Antibody Fv variants against a bacterial MepB family protein

Target, a MepB family protein: MIAIPNFLYKTNELVFNKLGLEIKSISLEKESADYNPCQLLLNEKKALFRTAKITPTKTGQFVTLWKRIPKGPIAPFAIEDNFDLVIINTETENHFGQFVFPKSILIEKGIFSTALKEGKRAIRVYPPWDKTTSKQAQQTQQWQLKYFMVIPFEKDVASQLYF

Starting Fv, with heavy (HC) and light (LC) chains each numbered sequentially: VH: EVQLVQSGAEVKKPGSSVKVSCKASGGSLRKYLISWVRQAPGQGLEWMGGIILVIDTTNYAQKFQGRVTITADESTSTAYMELSSLRSEDTAVYYCARFARSASSSKEDGPSWGQGTLVTVSS VL: NFMLTQPHSVSESPGKTVTISCTRSSGSIGNNWVYWYQQRPGSAPTTVIYRNSNRPSGVPDRFSGSIDSSSNSASLTISGLKTEDEADYYCQSPGDNSVELVFGGGTKLTVL

Co-folded model of the target and the binder:
């Protein structure tokens, strides 16, 4: 029996259980605890999990997305890291949803490192309820929303993201 | 240490197709960028396209879009480049290259280059 | 889209130092890694510099790579030139997606 951290209870009940995704293992990360960082094995899928944070004065929500090189610096995640997807929960008083990013889009958008280019250690995500005004933020929101679902979710949308 | 071994030279007629293979001996392709680069006689290096199997991503240079297909077979550690509707100006040496994985924790040098495959297109 | 411009040729005497430039036409050279390849006549290219300044195993330390943000260029420097260094040299940087490569036009190095 796997002990489920408090921050995952809602997601496990409202998303994973409804999709037939069993949490086979959980590995809590020791740093950046404010973003609830952990690694999940969902059936056979390896996922990075984060909770994004609302920050003062900026639209969207901030989330760290880095790994610690043993006895070394922080680094972006990379193409060679053995993960299939990144799950980022977003929540306000009145809204709850999540981004489910396949590794491929994070590579394409320069968030995960490749052989050719260094990735990013943190990102800002824009759920549909965050009104973007700058051209850069609007372009980012536009591609990100292709990987977003509101919770409770439409079954077809969730299936396309997770399967 | 990985070696990239390419298929042998080919002579083709205009309008036909060629498929060049690139086998990673002693290594894997899945998590690596595999690139195809050609060099016409007396010319520089010209990128044709590339593949990253683990993320199911393939892209081609605009010049070759519609004529080139790049694939890979993970079980045999072999990448392929097929060029169709061949013309005399497609006469070149075709190279594959495997880039090192990213991340500062990787000790891999890169990229490694295949030996090249001469494709001659003549009537 | 951008171009990488290299001098068509350079020459220098044995024992001397040569620098081959690689200038990016638009966007910052510092945003992406630069690679350098050596190609001797009749041979496949080999990597002499990866990720701006790193040397693969077996490449002599007289080969070095650098980035100059003010001129928006990368440079390959070869000190203590030897006749075996006579080759074509190509710079390369990534393009707009995770797989695209952009090559410079190449520089013929002659060691006189």
């Amino acid at each position: 029996m796997i002990a489920i951290p408090n921050f995952l209870y809602k997601t496990n009940e409202l998303v994973f259980n409804k999709l037939g995704l069993e949490i086979k293992s959980i590995s809590l990360e020791k740093e950046s605890a404010d973003y609830n960082p952990c690694q999940l094995l969902l059936n056979e899928k390896k996922a990075l999990f984060r909770t994004a944070k609302i920050t003062p004065t900026k639209t969207g929500q901030f989330v760290t997305l880095w790994k610690r090189i043993p006895k070394g610096p922080i680094a972006p995640f990379a193409i060679e890291d053995n993960f299939d997807l990144v799950i980022i929960n977003t929540e306000t008083e009145n809204h709850f949803g999540q981004f489910v990013f396949p590794k491929s889009i994070l590579i394409e958008k320069g968030i995960f490192s490749t052989a050719l280019k260094e990735g990013k250690r943190a990102i800002r995500v824009y759920p549909p309820w965050d009104k973007t005004t700058s051209k850069q933020a609007q372009q980012t929101q536009q591609w990100q929303l292709k990987y977003f679902m509101v919770i409770p979710f439409e079954k077809d949308v969730a299936s396309q993201l997770y399967f | 240490e990985v070696q990239l071994v390419q298929s042998g030279a080919e002579v083709k007629k205009p309008g036909s197709s060629v498929k060049v293979s690139c086998k990673a001996s002693g290594g894997s392709l899945r998590k690596y960028l595999i690139s195809w680069v050609r060099q016409a006689p007396g010319q520089g290096l010209e990128w044709m396209g590339g593949i990253i199997l683990v993320i199911d991503t393939t892209n081609y240079a605009q010049k070759f879009q519609g004529r080139v297909t790049i694939t890979a077979d993970e079980s045999t550690s072999t990448a392929y480049m097929e060029l169709s509707s061949l013309r005399s100006e497609d006469t070149a040496v075709y190279y594959c290259a495997r880039f090192a994985r990213s991340a500062s924790s990787s000790k891999e040098d890169g990229p490694s280059w295949g030996q090249g495959t001469l494709v001659t297109v003549s009537s | 889209n951008f171009m990488l411009t290299q001098p068509h040729s350079v020459s220098e005497s044995p024992g001397k130092t040569v620098t081959i430039s690689c200038t990016r036409s638009s966007g910052s050279i510092g945003n992406n890694w630069v690679y350098w390849y050596q190609q001797r006549p009749g041979s496949a290219p080999t990597t002499v510099i990866y990720r701006n300044s790193n040397r693969p195993s077996g490449v002599p330390d007289r080969f070095s790579g650098s980035i100059d943000s003010s001129s928006n260029s990368a440079s390959l420097t070869i000190s203590g030139l030897k006749t075996e260094d006579e080759a074509d040299y190509y710079c390369q940087s990534p393009g707009d997606n995770s797989v695209e490569l952009v090559f410079g036009g190449g520089t013929k190095l002659t060691v006189l």

All structures and binding outcomes here were computed, and none was measured in the laboratory.

Variant 1 combined HC Ile52Asp/Ser104Thr with LC Ser98Val/Glu100Phe. HC Ile52 had packed against target Ile79, while the other three only grazed the target. Predicted binding was much weaker, and the starting design remained the baseline. No reliable pose emerged, possibly because a carboxylate was poorly suited to the nonpolar surface of target Ile79.

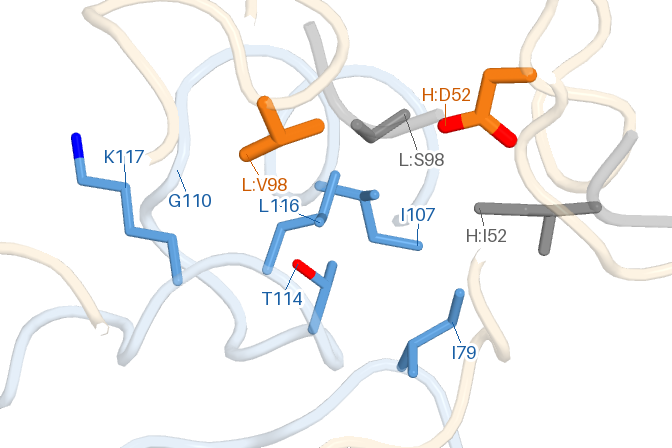
LC Ser98Val and HC Ile52Asp near target Ile79, Ile107 and Leu116, with old side chains gray, new ones orange and target residues blue. The close-ups each come from a single predicted structure, whose polar contacts are dashed; the description keeps to bonds found in a majority of the models.

Variant 2 paired HC Ala103Ile with LC Trp33Lys. The alanine had made no stable contact, whereas the tryptophan had covered target Ala115 through Glu118. Predicted affinity rose sharply, making this the baseline. HC Ile103 formed a backbone hydrogen bond with target Thr114 and packed against target Leu116 and Glu118, while LC Lys33 held no lasting contact. The heavy-chain loop appeared to take over the surface the tryptophan had vacated.

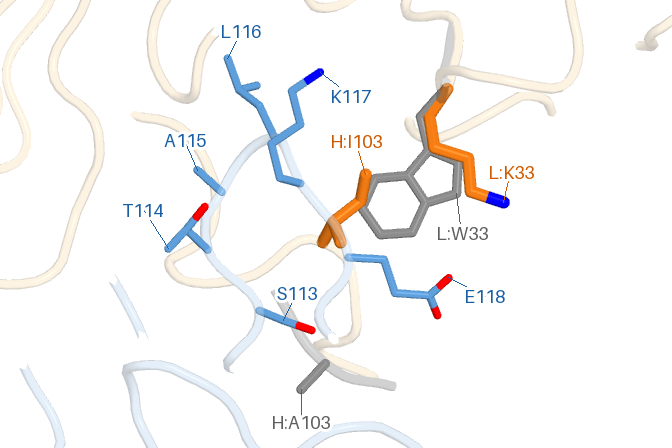
HC Ala103Ile and LC Trp33Lys along target Ser113 to Glu118, with the old binder laid onto the new pose.

Variant 3 carried HC Ser105Ala and LC Lys33Trp. The serine had brushed target Glu80, and the lysine had no steady partner. Computed binding went down steeply, and the complex could not be placed confidently. LC Trp33 and HC Ile103 may have competed for target Leu116 and Glu118.

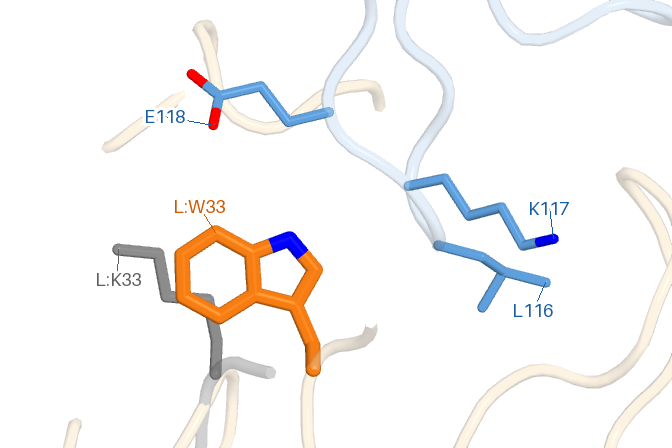
LC Lys33Trp beside target Leu116, Lys117 and Glu118.

Variant 4 introduced HC Lys31Val/Phe99Met and LC Tyr35Met. The lysine had rested on target Ile79, close to the like charge of target Lys103; the phenylalanine had contacted target Leu116, and the tyrosine had skimmed target Ala115. It came out far behind in the prediction. HC Val31 met target Glu80, but neither methionine packed firmly, and HC Ile103 lost target Leu116. Thinner nonpolar coverage of that leucine was a likely cause.

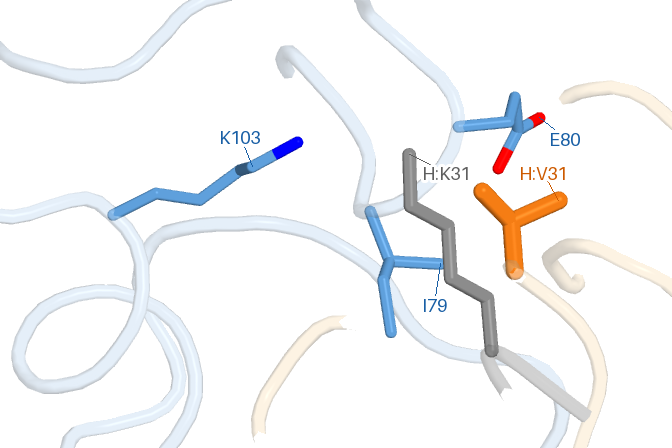
HC Lys31Val with target Ile79, Glu80 and Lys103.

Variant 5 comprised HC Arg101Ile and LC Pro94Ile/Gly95Glu/Asp96Trp. The arginine had lain against target Glu80 and shared a backbone hydrogen bond with target Ala115. The proline had contacted target Leu116, and the glycine backbone had bonded to target Lys117, which the aspartate grazed. Predicted binding was weaker. In a shifted pose, HC Ile101 kept the backbone bond but packed against target Ile79, and LC Glu95 lacked the glycine's bond. The bulkier light-chain loop may have displaced the binder.

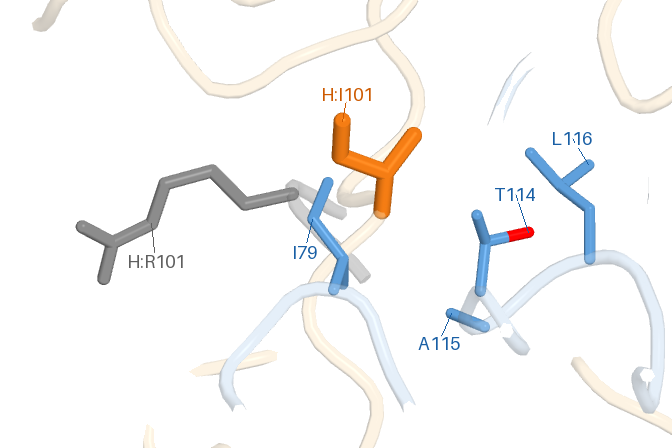
HC Arg101Ile near target Ile79 and Ala115, with the old binder laid onto the new pose.

Variant 6 was HC Phe99Asp/Arg101Gln/Ser102Asn/Ser105Tyr. The old residues had together engaged target Glu80 and Ser113 through Leu116, with HC Ser102 hydrogen-bonded to the glutamate. Predicted affinity fell heavily. No dependable pose was obtained, although replacing an aromatic ring with a charge beside target Leu116 was a plausible liability.

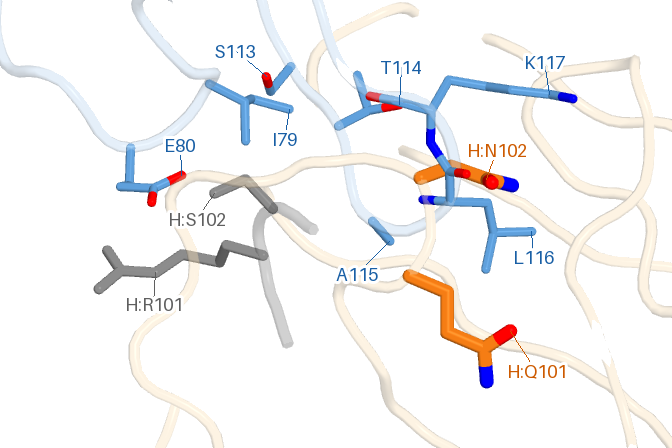
HC Arg101Gln/Ser102Asn near target Glu80 and Ser113 to Lys117, with the variant laid onto the earlier pose.

Variant 7 joined HC Ile55Asp/Arg101Ser/Ser105Arg to LC Asn32Ile. HC Ile55 had packed against target Ile107 and HC Arg101 against target Glu80; the others made only glancing contacts. This was expected to be a much weaker binder. Its pose was uncertain, but another aspartate facing a hydrophobic residue may have contributed.

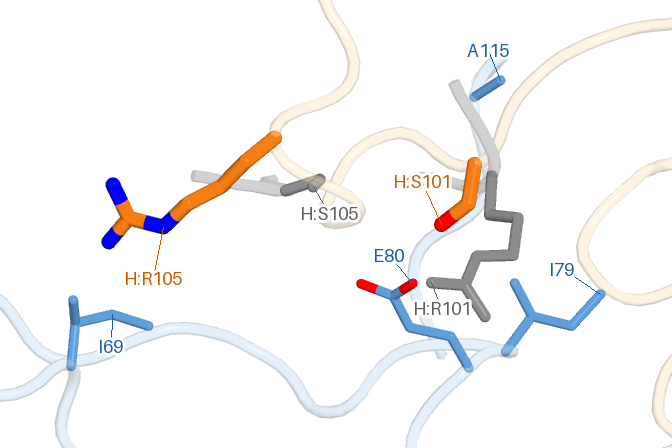
HC Arg101Ser/Ser105Arg with target Ile69, Ile79, Glu80 and Ala115.

Variant 8 contained HC Lys31Phe/Ile52Leu/Ala100Val/Ile103Tyr. HC Ile103 had engaged target Thr114, Leu116 and Glu118, HC Lys31 had met target Ile79, and the rest were marginal. Computed binding dropped far below the baseline. Without a trustworthy pose, crowding by the larger side chains remained only a possible explanation.

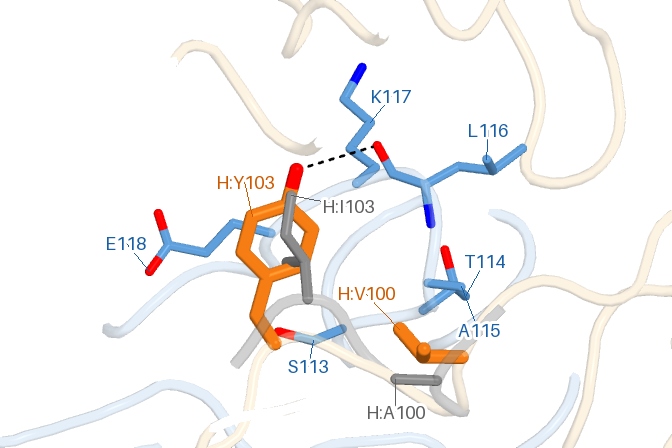
HC Ala100Val/Ile103Tyr along target Ser113 to Glu118.

Variant 9 made the mutations HC Ile103Ala/Ser104Tyr/Ser105Ala. The isoleucine had held target Thr114, Leu116 and Glu118, while HC Ser104 had only skirted target Pro76, Ala78 and Ser113, and HC Ser105 target Glu80. The variant came out ahead in the prediction and became the baseline. HC Ala103 made no steady contact, but HC Tyr104 reached target Ile69, Pro73 and Ala75. An aromatic ring on this nonpolar patch probably outweighed the lost contacts.

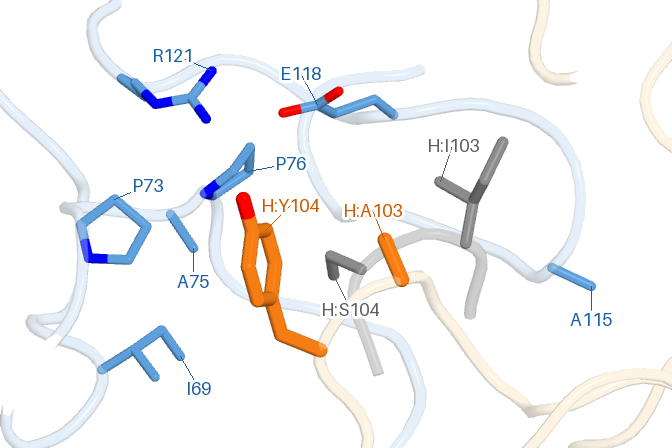
HC Ile103Ala/Ser104Tyr with target Ile69, Pro73, Ala75 and Glu118.

Variant 10 added HC Val54Leu and LC Lys33Trp. The valine had contacted target Ile79, and the lysine still lacked a partner. Predicted affinity fell. HC Leu54 kept the valine's contact, and LC Trp33 covered target Leu116 through Glu118. However, HC Tyr104 exchanged target Ile69 and Pro73 for Pro76, and LC Gly95 lost its bond to target Lys117, suggesting that the added packing came at its neighbours' expense.

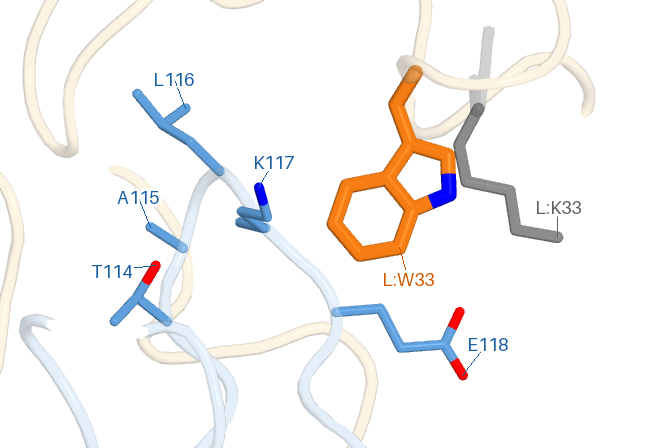
LC Lys33Trp along target Thr114 to Glu118.

Variant 11 combined HC Val54Leu with LC Lys33Trp/Arg51Leu. Of the old residues, only the valine had a steady contact, with target Ile79. Predicted binding was much weaker, and no pose was well defined. Comparison with variant 10 implicated LC Arg51Leu in this setting, though the contacts did not explain why.

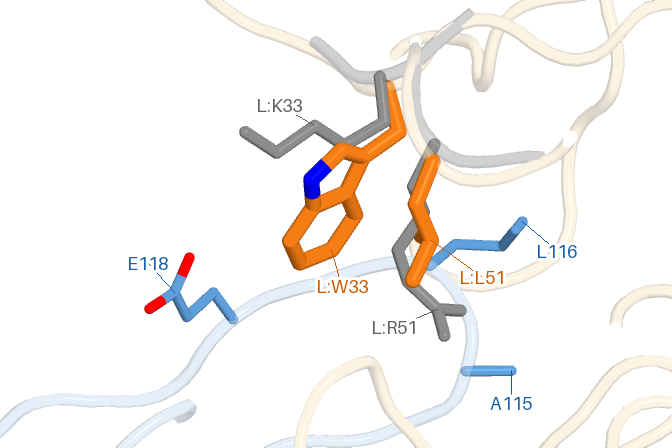
LC Lys33Trp/Arg51Leu near target Ala115, Leu116 and Glu118, with the variant laid onto the earlier pose.

Variant 12 carried HC Tyr104Trp and LC Lys33Trp/Arg51Leu/Pro94Gly. The tyrosine had covered target Ile69, Pro73 and Ala75, and the proline target Leu116; the lysine and arginine had no stable partners. Computed binding went up, and these mutations entered the baseline. HC Trp104 retained the patch, added target Pro76 and Glu118, and hydrogen-bonded to that glutamate. LC Trp33 packed along target Leu116 through Glu118 and formed a backbone bond with the leucine, while LC Leu51 and Gly94 touched only lightly. The indole at HC 104 probably suited its site by offering both a broad face and a hydrogen-bond donor. The glycine may have made room for LC Trp33, but no mutation was tested alone.

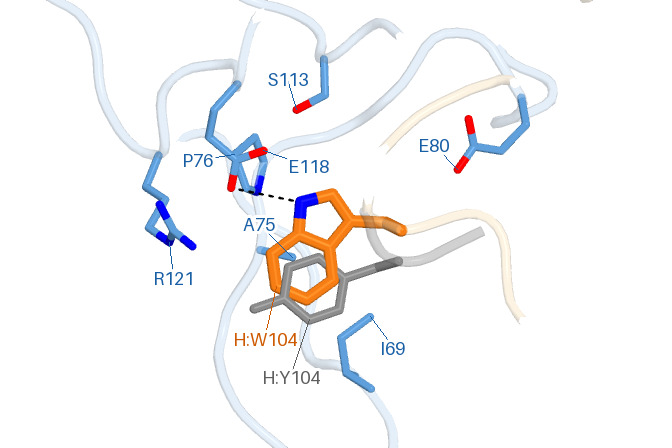
HC Tyr104Trp with target Ile69, Ala75, Pro76 and Glu118.

Variant 13 introduced HC Lys31Arg/Ser102Asn and LC Glu100Tyr. The lysine had hydrogen-bonded to target Asn82 and the Glu80 backbone. The serine had bonded to target Glu80 and sat against Ser113 and Thr114, while LC Glu100 had grazed target Leu116. A large fall in predicted affinity followed. HC Arg31 kept the bond to target Asn82 but approached the positive target Lys103, and HC Asn102 lost the serine's contacts, suggesting a site sized for a small hydroxyl side chain.

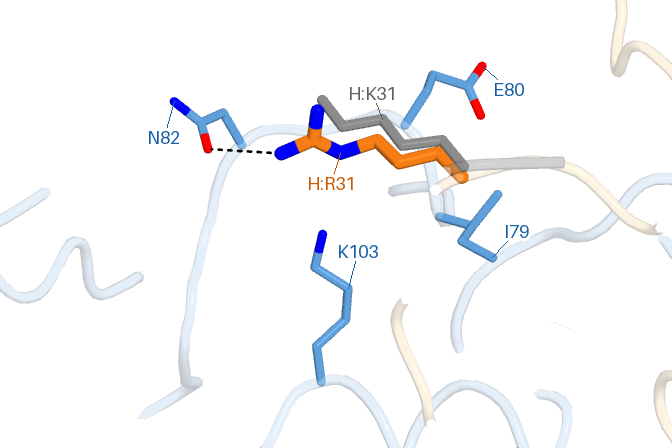
HC Lys31Arg with target Glu80, Asn82 and Lys103.

Variant 14 consisted of HC Arg101Lys and LC Gly94Ala/Asn97Arg. The arginine had engaged target Glu80 and Ala115, and both light-chain residues had brushed target Leu116. It finished far behind in the prediction. HC Lys101 preserved the arginine's contacts and LC Ala94 packed against target Leu116, while LC Arg97 found no partner and LC Asn31 lost its backbone bond to target Lys117. These modest changes did not account for so large a loss.

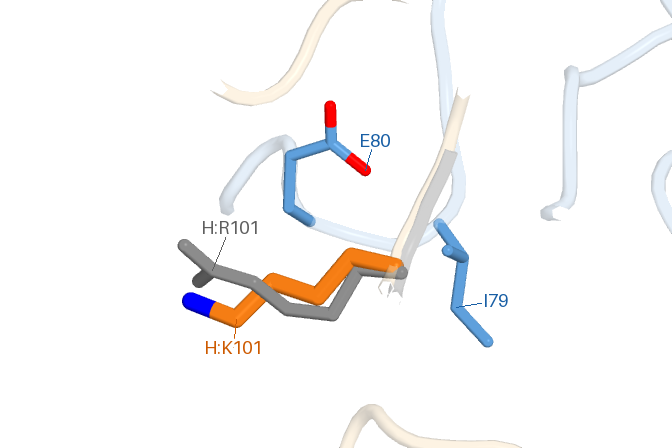
HC Arg101Lys beside target Ile79 and Glu80.

Variant 15 paired HC Trp104His with LC Trp33Val. The former tryptophan had spanned the nonpolar patch and target Glu118, and the latter target Leu116 through Glu118. The result was expected to be a weaker binder. HC His104 reached only target Ala75 and Pro76, and LC Val33 kept the backbone bond but lost target Glu118. The smaller side chains apparently covered too little surface.

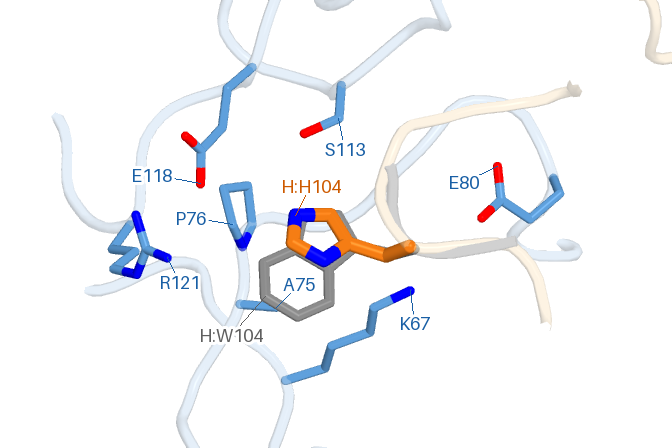
HC Trp104His with target Ala75, Pro76 and Glu118.

Variant 16 combined HC Lys31Phe with LC Asn31Asp/Leu51Tyr/Ser98His. The lysine had bonded to target Glu80 and Asn82, and the asparagine backbone to target Lys117; the other two were peripheral. Predicted binding was essentially unchanged, and the baseline stood. Those hydrogen bonds disappeared, perhaps offset by new packing of LC Tyr51 against target Ala115 and of LC His98 against target Ile107 and Glu108.

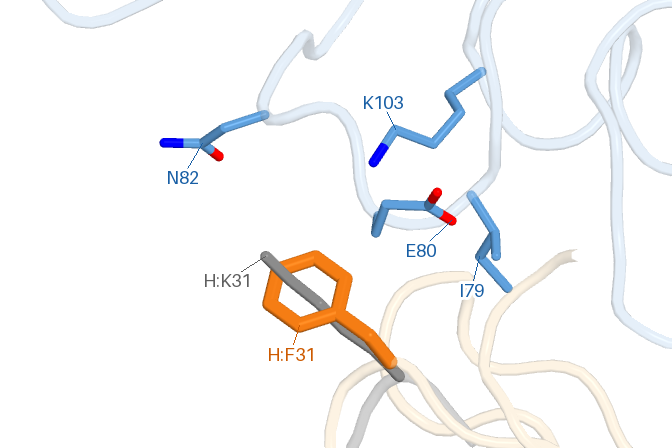
HC Lys31Phe with target Ile79, Glu80, Asn82 and Lys103.

Variant 12 was the best design overall, differing from the start by HC Ser104Trp/Ser105Ala and LC Arg51Leu/Pro94Gly. Its interface was confidently modelled, and its predicted binding was much stronger than that of the starting Fv.

Final Fv: VH: EVQLVQSGAEVKKPGSSVKVSCKASGGSLRKYLISWVRQAPGQGLEWMGGIILVIDTTNYAQKFQGRVTITADESTSTAYMELSSLRSEDTAVYYCARFARSAWASKEDGPSWGQGTLVTVSS VL: NFMLTQPHSVSESPGKTVTISCTRSSGSIGNNWVYWYQQRPGSAPTTVIYLNSNRPSGVPDRFSGSIDSSSNSASLTISGLKTEDEADYYCQSGGDNSVELVFGGGTKLTVL

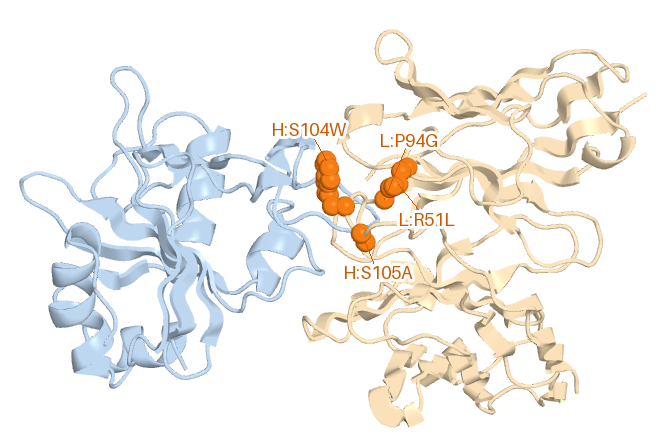
The final complex, with the target pale blue, the binder pale orange and side chains that differ from the start as orange spheres.

Overall, the predictions favored a large aromatic residue at HC 104, with tryptophan covering target Ile69, Pro73, Ala75 and Pro76 and bonding to target Glu118. They also favored nonpolar side chains around target Leu116, supplied by HC Leu33 and Phe99 and LC Trp33 and Leu101, with aliphatic HC Val54 and Ile55 against target Ile79 and Ile107. Polar contacts centred on target Glu80, held by the small HC Ser102, HC Lys31 and the HC Ala105 backbone, and on the target Ala115 backbone, held by HC Arg101 and LC Tyr35.

Because mutations came in groups, the features to avoid were less certain. The predictions disfavored variants that placed aspartate at HC 52, 55 or 99, or that replaced HC Phe99, Arg101 or Ser102. Restoring LC Trp33 was favored only alongside HC Trp104 and LC Leu51 and Gly94, suggesting that bulk near target Leu116 and Glu118 paid off only when the neighbouring loops could accommodate it.